# Fitting a helical minibinder to a PIN domain

A lone tryptophan sits among the helices of this binding site on a PIN domain-containing protein. It belongs to a patch of aromatic and aliphatic side chains with a largely acidic rim.

Target sequence: MVLVDSSVWIEYFKGNEKAKILETLIDLNAVYINDLILAELIPSIRHKKEKELDELISSISRAPMGVNWQSIINMQTLNLKNGINKVGIVDLIIIQNAIDNDLELFSLDKHFELMSGLHKVKLFRTK

Starting minibinder, 63 residues: SNLDPYQELIVLLLVRLAMQMEAQGKTEAQIRAHMKTRFGLTRRQIDRVYASKARFDRAKGRQ

Backbone model:
Amino acid sequence: MVLVDSSVWIEYFKGNEKAKILETLIDLNAVYINDLILAELIPSIRHKKEKELDELISSISRAPMGVNWQSIINMQTLNLKNGINKVGIVDLIIIQNAIDNDLELFSLDKHFELMSGLHKVKLFRTK
Amino acid sequence: SNLDPYQELIVLLLVRLAMQMEAQGKTEAQIRAHMKTRFGLTRRQIDRVYASKARFDRAKGRQ
């Protein structure tokens, strides 16, 4: 089961082949989304007047969100100690959500690759 | 192909919705009516969804 972040959805809409496996994941019913990812995607979907997608994307399996703020602080502190800078709090909340729900994280953002060994998040990899 | 990614995704998600409604005991007629009333889909668009679903169902049934 895979938590698919906004970068994948966005690149899919642009026709980027790196995101095309999203179609396979949907067919396998393997896709999870969360409220933060929806908040990032829905405004643009509504602006383009994609009414069907607006409702259908909300029907995808939802990973419940909780935020442990001390863990977020600890993650960012460790990032800085390891020379990983300019990581947004949103990205750390996504890592926590994937770990808490035992999901692999699918992202095209290179920051998650830098952090995967440090924060024990499993990344979804294509062959 | 040069297909619109939004349209491809919408079809895939509608197939998934149809499968969920079937698991809830809905008939094809009920599911088609839902797609028409909820999403404003034309008969042609709904037929495309069911063509895509039929291909998926055949692949599953080969086991």
């Amino acid at each position: 089961m895979v938590l698919v972040d906004s970068s994948v959805w966005i690149e899919y809409f642009k026709g980027n082949e790196k995101a095309k496996i999203l179609e396979t994941l949907i067919d396998l019913n393997a896709v999870y989304i969360n409220d933060l990812i929806l908040a990032e995607l829905i405004p643009s979907i509504r602006h383009k007047k994609e009414k069907e997608l607006d409702e259908l994307i909300s029907s995808i399996s939802r990973a419940p969100m909780g935020v442990n703020w001390q863990s977020i602080i600890n993650m960012q502190t460790l990032n800085l100690k390891n020379g990983i800078n300019k990581v947004g709090i949103v990205d750390l909340i996504i890592i926590q959500n994937a770990i808490d729900n035992d999901l692999e994280l699918f992202s095209l953002d290179k920051h998650f690759e830098l952090m995967s060994g440090l924060h024990k998040v499993k990344l979804f990899r294509t062959k | 192909s040069n297909l619109d990614p939004y349209q491809e995704l919408i079809v895939l998600l509608l197939v998934r919705l149809a499968m969920q409604m079937e698991a809830q005991g809905k008939t094809e007629a009920q599911i088609r009516a839902h797609m028409k009333t909820r999403f404003g889909l034309t008969r042609r668009q709904i037929d495309r969804v069911y063509a895509s679903k039929a291909r998926f169902d055949r692949a599953k049934g080969r086991q």

All structures and outcomes here come from computation, and none has been measured. Target residues are always labelled as such; all other residues, and all substitutions, belong to the binder.

At the start, binder helix 1 lays Pro5, Tyr6 and Leu9 against the region of target Trp9, Tyr12 and Phe13, while Leu13 meets target Ile26, Leu56 and Ile60. Helix 2 brings Arg38 and Phe39 to target Glu55. Each round modifies the current lead, the best design so far, and is compared with it.

## The middle of helix 1 and the helix 2 flank

Round 1 makes L12F + R16A, and binding is expected to fall sharply relative to the starting design. Originally, Leu12 rests against target Glu23 and Arg16 hydrogen-bonds to the backbone of target Ser59. The variant has no reliable bound structure, so added bulk and a lost hydrogen bond both remain possible causes.

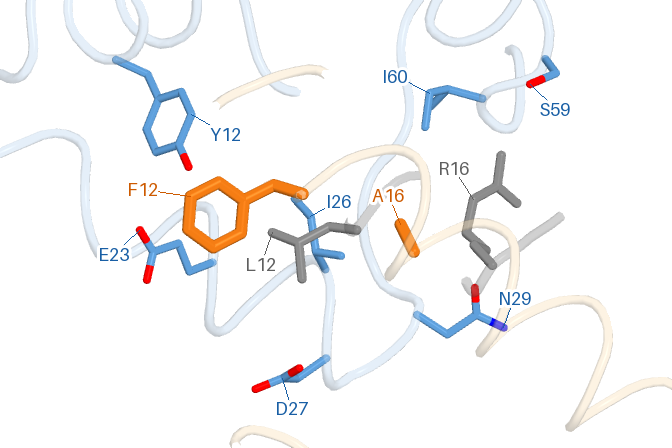
L12F + R16A near target Glu23, Ile26 and Ser59, with old side chains gray, new ones orange and target residues blue. Here and below, any dashes link polar atoms that lie close in one sampled model; the text counts only contacts that most of the models share.

In round 2, S1N + R38H is predicted to leave the binder no better or worse at holding the target. Position 1 makes no lasting contact in either form. His38 replaces the salt bridge to target Glu55 with a hydrogen bond, which suggests that a full positive charge is dispensable here. The starting design remains the current lead.

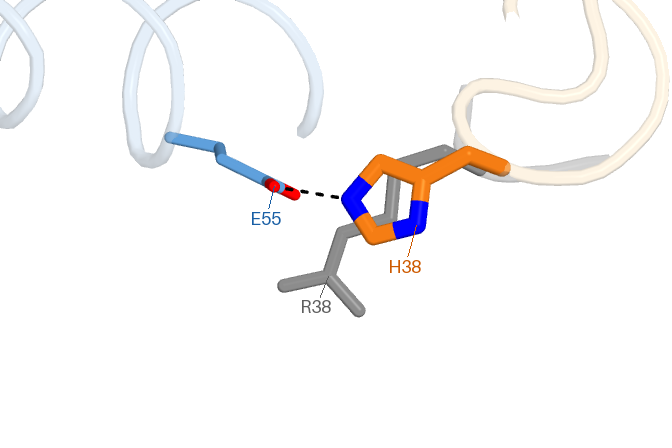
R38H beside target Glu55.

Once L13E + R38Y is made in round 3, the binder is expected to grip far more loosely. The parent has Leu13 among target Ile26, Leu56 and Ile60, and Arg38 paired with target Glu55; the variant cannot be placed with confidence. Burying a carboxylate among hydrocarbon side chains is probably costly, although Tyr38 may contribute.

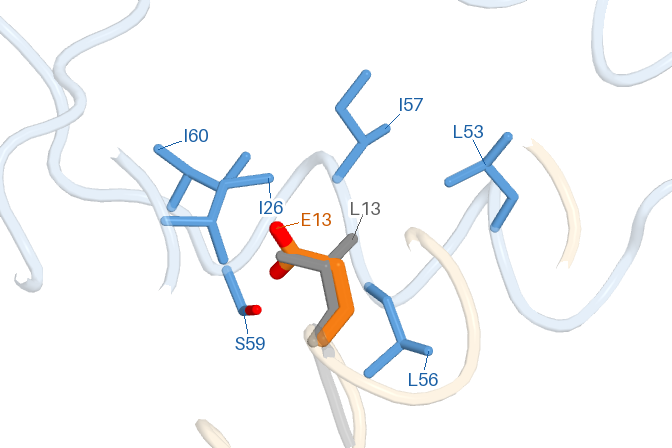
L13E, laid onto the earlier design's pose, near target Ile26, Leu56 and Ile60.

Round 4 tests L12K + F39N, computed to be an affinity-reducing change. It replaces the leucine beside target Glu23 and the ring covering target Glu55 and Leu56. Lysine could in principle pair with the glutamate, but no dependable complex emerges to support that idea.

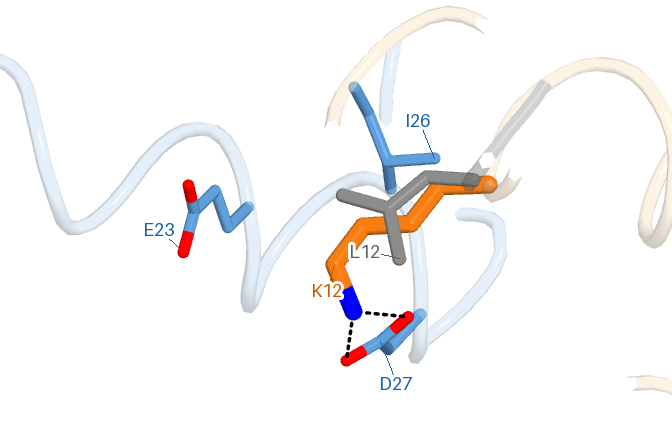
L12K near target Glu23, Ile26 and Asp27.

With I10T + R38H in round 5, predicted binding rises greatly. Ile10 presses on target Glu52 and Leu53, whereas Thr10 only grazes these and target Leu56. His38 again hydrogen-bonds to target Glu55, and Asp4 now lies near the like charge of target Glu50.

Since R38H also appears in the neutral round 2, threonine is the likelier source of the gain, perhaps because a small polar group suits the acidic rim. Both substitutions are carried forward.

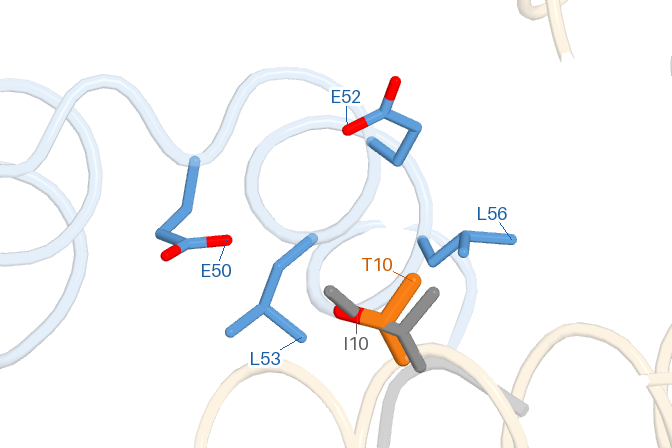
I10T near target Glu52, Leu53 and Leu56.

In round 6, the prediction is that L14H + L41P makes the binder far worse at holding the target. His14 still touches target Leu56, as leucine does, but Pro41 loses the loop's contact with target Glu52. Arg16 shifts from target Ile26 and Asn29 toward target Ser59 and Ile60. Greater polarity at position 14 or a distorted loop could be responsible.

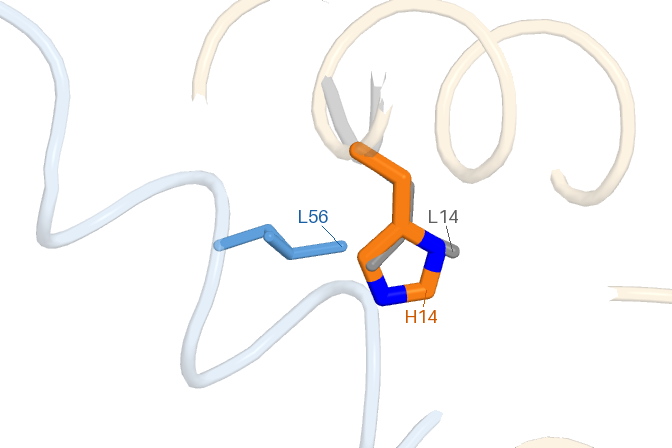
L14H beside target Leu56.

Round 7 introduces L12V + S52A, and the modelled grip is much looser than the current lead's. Val12 keeps the contact with target Glu23 and adds target Ile26, while position 52 stays off the interface. Arg16 leaves target Asn29, and Leu41 leaves target Glu52. These modest shifts do not readily explain so large a drop.

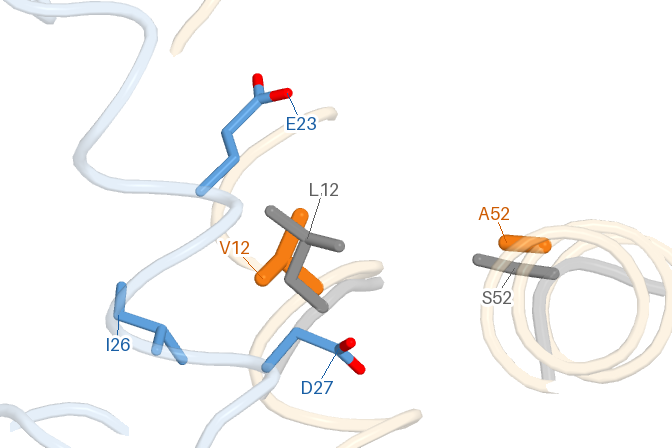
L12V + S52A, with target Glu23, Ile26 and Asp27.

## The rim around target Asp27 and Asn29

Round 8 tests M19W + F56R, computed to be an affinity-enhancing change. Trp19 reaches target Asp27, where Met19 has no stable contact. On helix 3, Arg56 lies against that aspartate as phenylalanine does and adds a salt bridge.

Lys60 also gains a hydrogen bond to the backbone of target Asp27, and Leu12 reaches target Ile26, while Arg16 stops packing against target Ile26 and Asn29. Wider coverage and complementary charge plausibly both help. The pair joins the current lead.

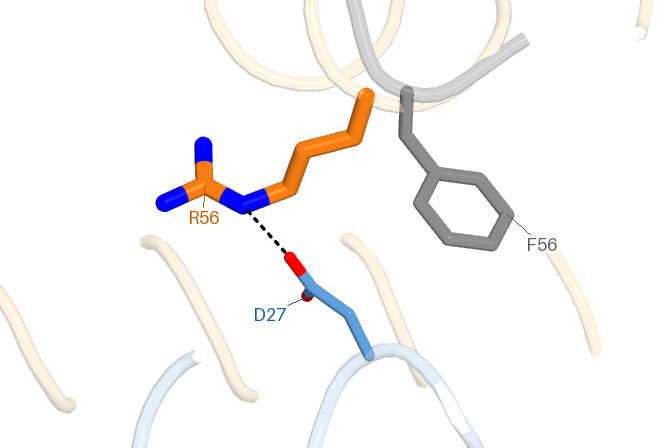
F56R beside target Asp27.

With L14Q + R16Q in round 9, binding is expected to decrease. Gln14 stays against target Leu56. Gln16 trades arginine's hydrogen bond to target Asn29 for bonds to the backbone of target Ile26 and Asp27. Gln20 now bonds to target Asn29, and Phe39 loses target Glu52. The new hydrogen bonds may fail to repay the cost of burying polar groups.

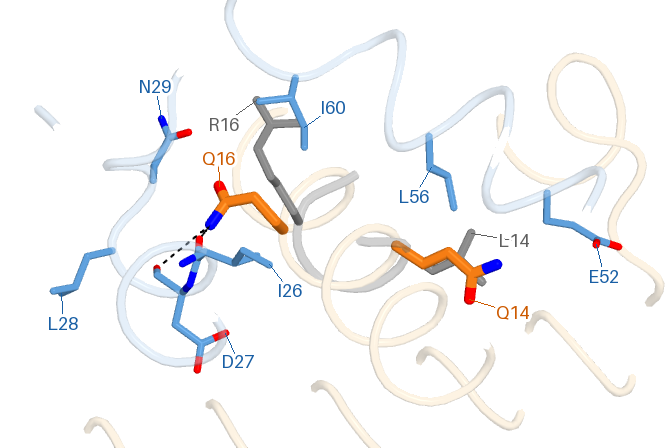
L14Q + R16Q, with target Ile26, Asp27, Asn29 and Leu56.

## The hydrophobic patch and the binder's outer surface

According to the prediction for round 10, Y6W + L9Y makes the binder much worse at holding the target. Tyr6 fits against target Phe13, Lys48, Glu50 and Leu53, but Trp6 finds no settled contact. Tyr9 loses leucine's contact with target Trp9, and Pro5 lifts off target Tyr12 and Phe13. The larger side chains seem to unseat this end of the helix.

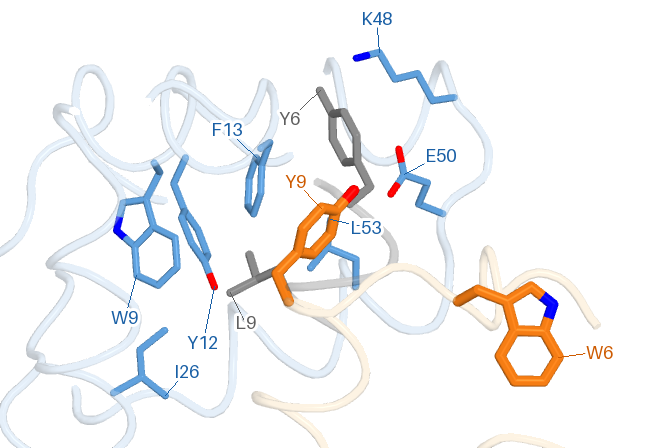
Y6W + L9Y near target Trp9, Tyr12, Phe13 and Leu53.

Once A33E + R43P is made in round 11, the binder is expected to grip about as tightly as the current lead. Neither position engages the target before or after, which probably explains the tolerance of a new charge and a proline. The pair is not kept.

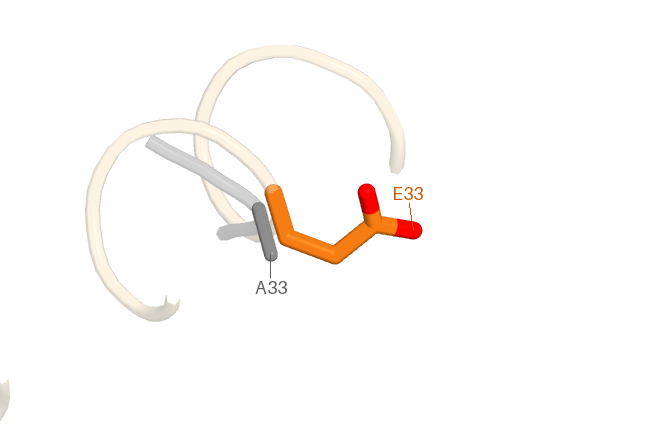
A33E, with no target residue close enough to draw.

Round 12 tests L9F + L13E, a change predicted to reduce affinity severely. In the current lead, Leu9 meets target Trp9, Tyr12, Phe13 and Leu53, and Leu13 covers the aliphatic part of the patch. No trustworthy complex results. This echoes round 3, which shares Glu13, though crowding by Phe9 may add to the loss.

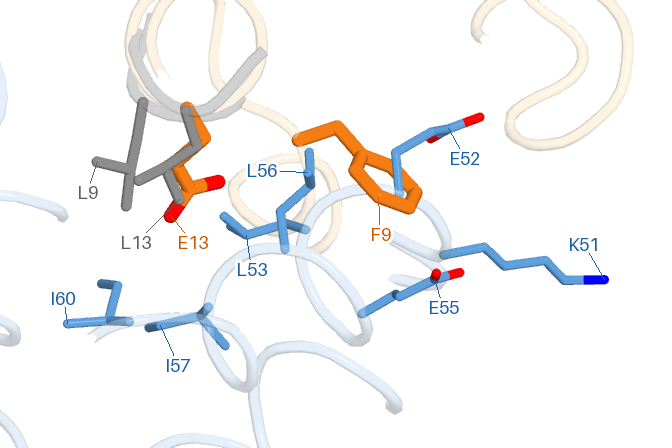
L9F + L13E, laid onto the earlier design's pose, near target Leu53, Leu56 and Ile60.

With L13Y + R16Y in round 13, computed binding drops steeply. The substitutions remove the leucine facing target Ile26, Leu56 and Ile60 and the arginine bonded to target Asn29, and the binder's placement becomes uncertain. Rigid rings on successive helical turns may be too bulky for this surface.

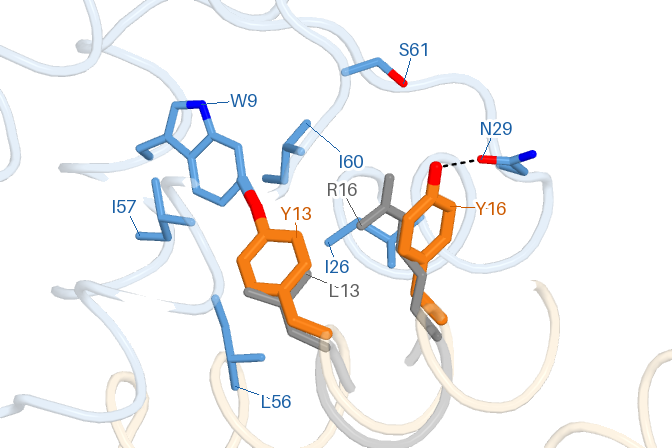
L13Y + R16Y near target Ile26, Asn29, Leu56 and Ile60.

In round 14, Y6G + T10F is predicted to leave the binder with a far poorer hold. Glycine removes the ring that meets target Phe13 and may destabilize the helix, while phenylalanine adds bulk where threonine just brushes target Glu52, Leu53 and Leu56. Either could explain why no convincing bound arrangement appears.

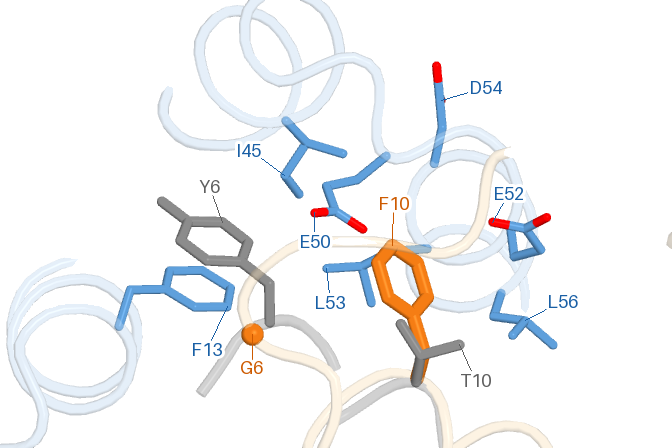
Y6G + T10F, laid onto the earlier design's pose, near target Phe13, Glu52 and Leu53.

Round 15 makes Y6F + R16F, and the expected grip is far looser. Phe6 keeps the same neighbours as tyrosine, and Phe16 leans on target Asn29 in place of hydrogen-bonding to it. Losing the hydroxyl, or a positive charge near an acidic surface, may matter, but the contacts hardly account for the size of the effect.

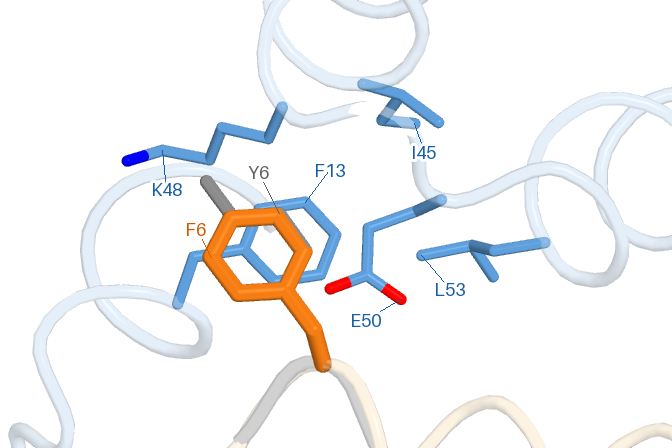
Y6F among target Phe13, Ile45, Lys48, Glu50 and Leu53.

In round 16, L13G + L14A is computed to be strongly affinity-reducing. Both leucines touch target Leu56, and Leu13 also reaches target Ile26 and Ile60. Without them the complex is poorly defined, probably because much of the hydrophobic contact is gone and glycine weakens the helix.

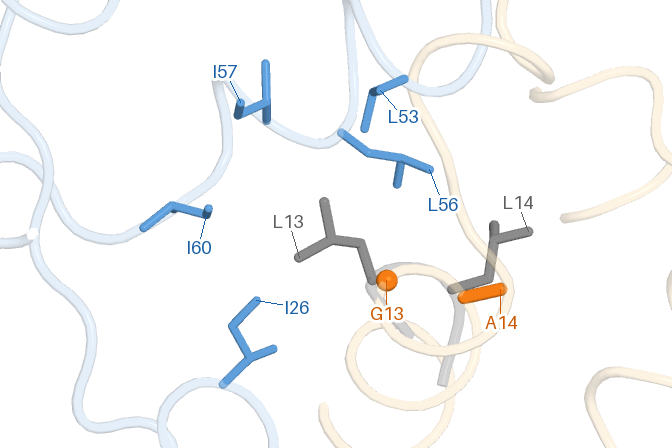
L13G + L14A, laid onto the earlier design's pose, near target Ile26, Leu56 and Ile60.

With Y6N + K60A in round 17, binding is expected to decrease greatly. Asn6 retains target Glu50 and Leu53 but no longer reaches target Phe13 or Lys48. Ala60 gives up the hydrogen bond to the backbone of target Asp27. Either loss may contribute, and the round 8 design remains the current lead.

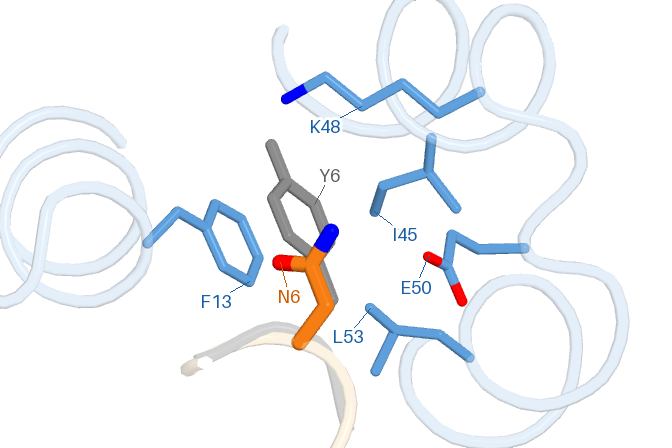
Y6N near target Phe13, Lys48, Glu50 and Leu53.

## The glutamates at the edges

According to the prediction for round 18, D4T + L12V makes the binder better at holding the target. Thr4 only skims target Glu50 and removes the like charge beside it. Val12 keeps leucine's contacts with target Glu23 and Ile26. Arg56 gains a salt bridge to target Glu23, while Arg16 exchanges its bond to target Asn29 for contact with target Ile26.

Reduced repulsion and the added salt bridge are plausible causes. L12V also appears in the much poorer round 7 variant, so the partner substitution or the surrounding sequence, which now includes Arg56, seems to matter. Both substitutions are carried forward.

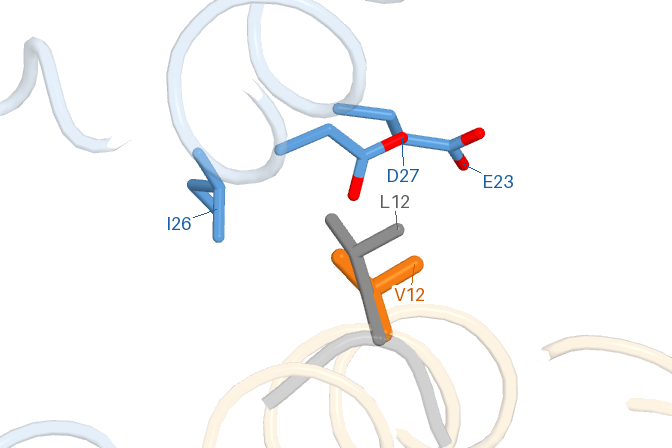
L12V near target Glu23, Ile26 and Asp27.

Once F39Y + R56V is made in round 19, the binder is predicted to grip more loosely than the current lead. Tyr39 preserves the contacts with target Glu52, Glu55 and Leu56. Val56 still touches target Asp27 but cannot form salt bridges to it or to target Glu23. New hydrogen bonds, from the Leu9 backbone to target Tyr12 and from Arg16 to the backbone of target Ser59, apparently do not compensate.

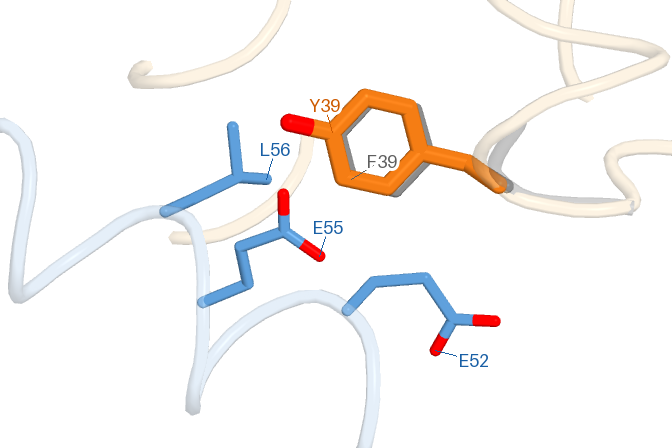
F39Y near target Glu52, Glu55 and Leu56.

## The interface as a whole

The best design is that of round 18, carrying D4T + I10T + L12V + M19W + R38H + F56R. Its interface is modelled with confidence, and its predicted binding is far better than the starting design's.

Final sequence: SNLTPYQELTVVLLVRLAWQMEAQGKTEAQIRAHMKTHFGLTRRQIDRVYASKARRDRAKGRQ

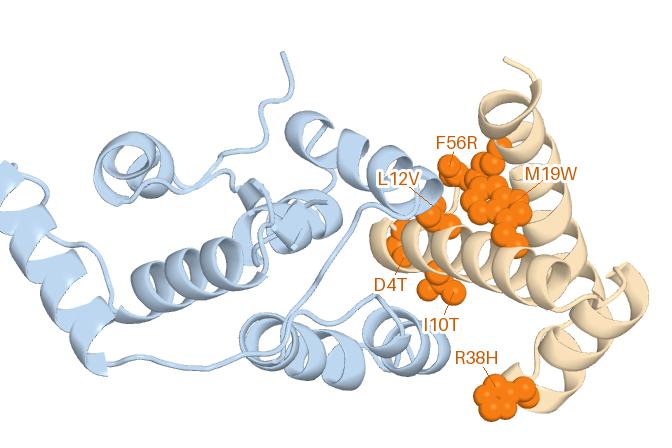
The final complex, with the target pale blue, the binder pale orange and side chains that differ from the start as orange spheres.

The predictions favor a closely fitted hydrophobic stripe on helix 1. Pro5, Tyr6 and Leu9 cover the target's aromatic residues, while Leu13 and Leu14, helped by Phe39 on helix 2, cover the area around target Leu56. Beside this stripe, the preferred design has a small polar threonine at position 10 and a compact aliphatic residue at position 12.

At the rim, the predictions favor complementing the target's acids: an uncharged residue at position 4 near target Glu50, a hydrogen-bond donor at position 38 for target Glu55, and Arg56 paired with target Glu23 and Asp27. Trp19 lies alongside, and Arg16 is retained, since every variant replacing it ranks lower.

Because the substitutions come in pairs, these preferences for single positions are inferences. The predictions argue against charge, a large ring or glycine at position 13, aromatic bulk at positions 9, 10 and 12, polar or very small residues at position 14, any of the tested replacements for Tyr6, and removing the positive charges that face the acidic rim.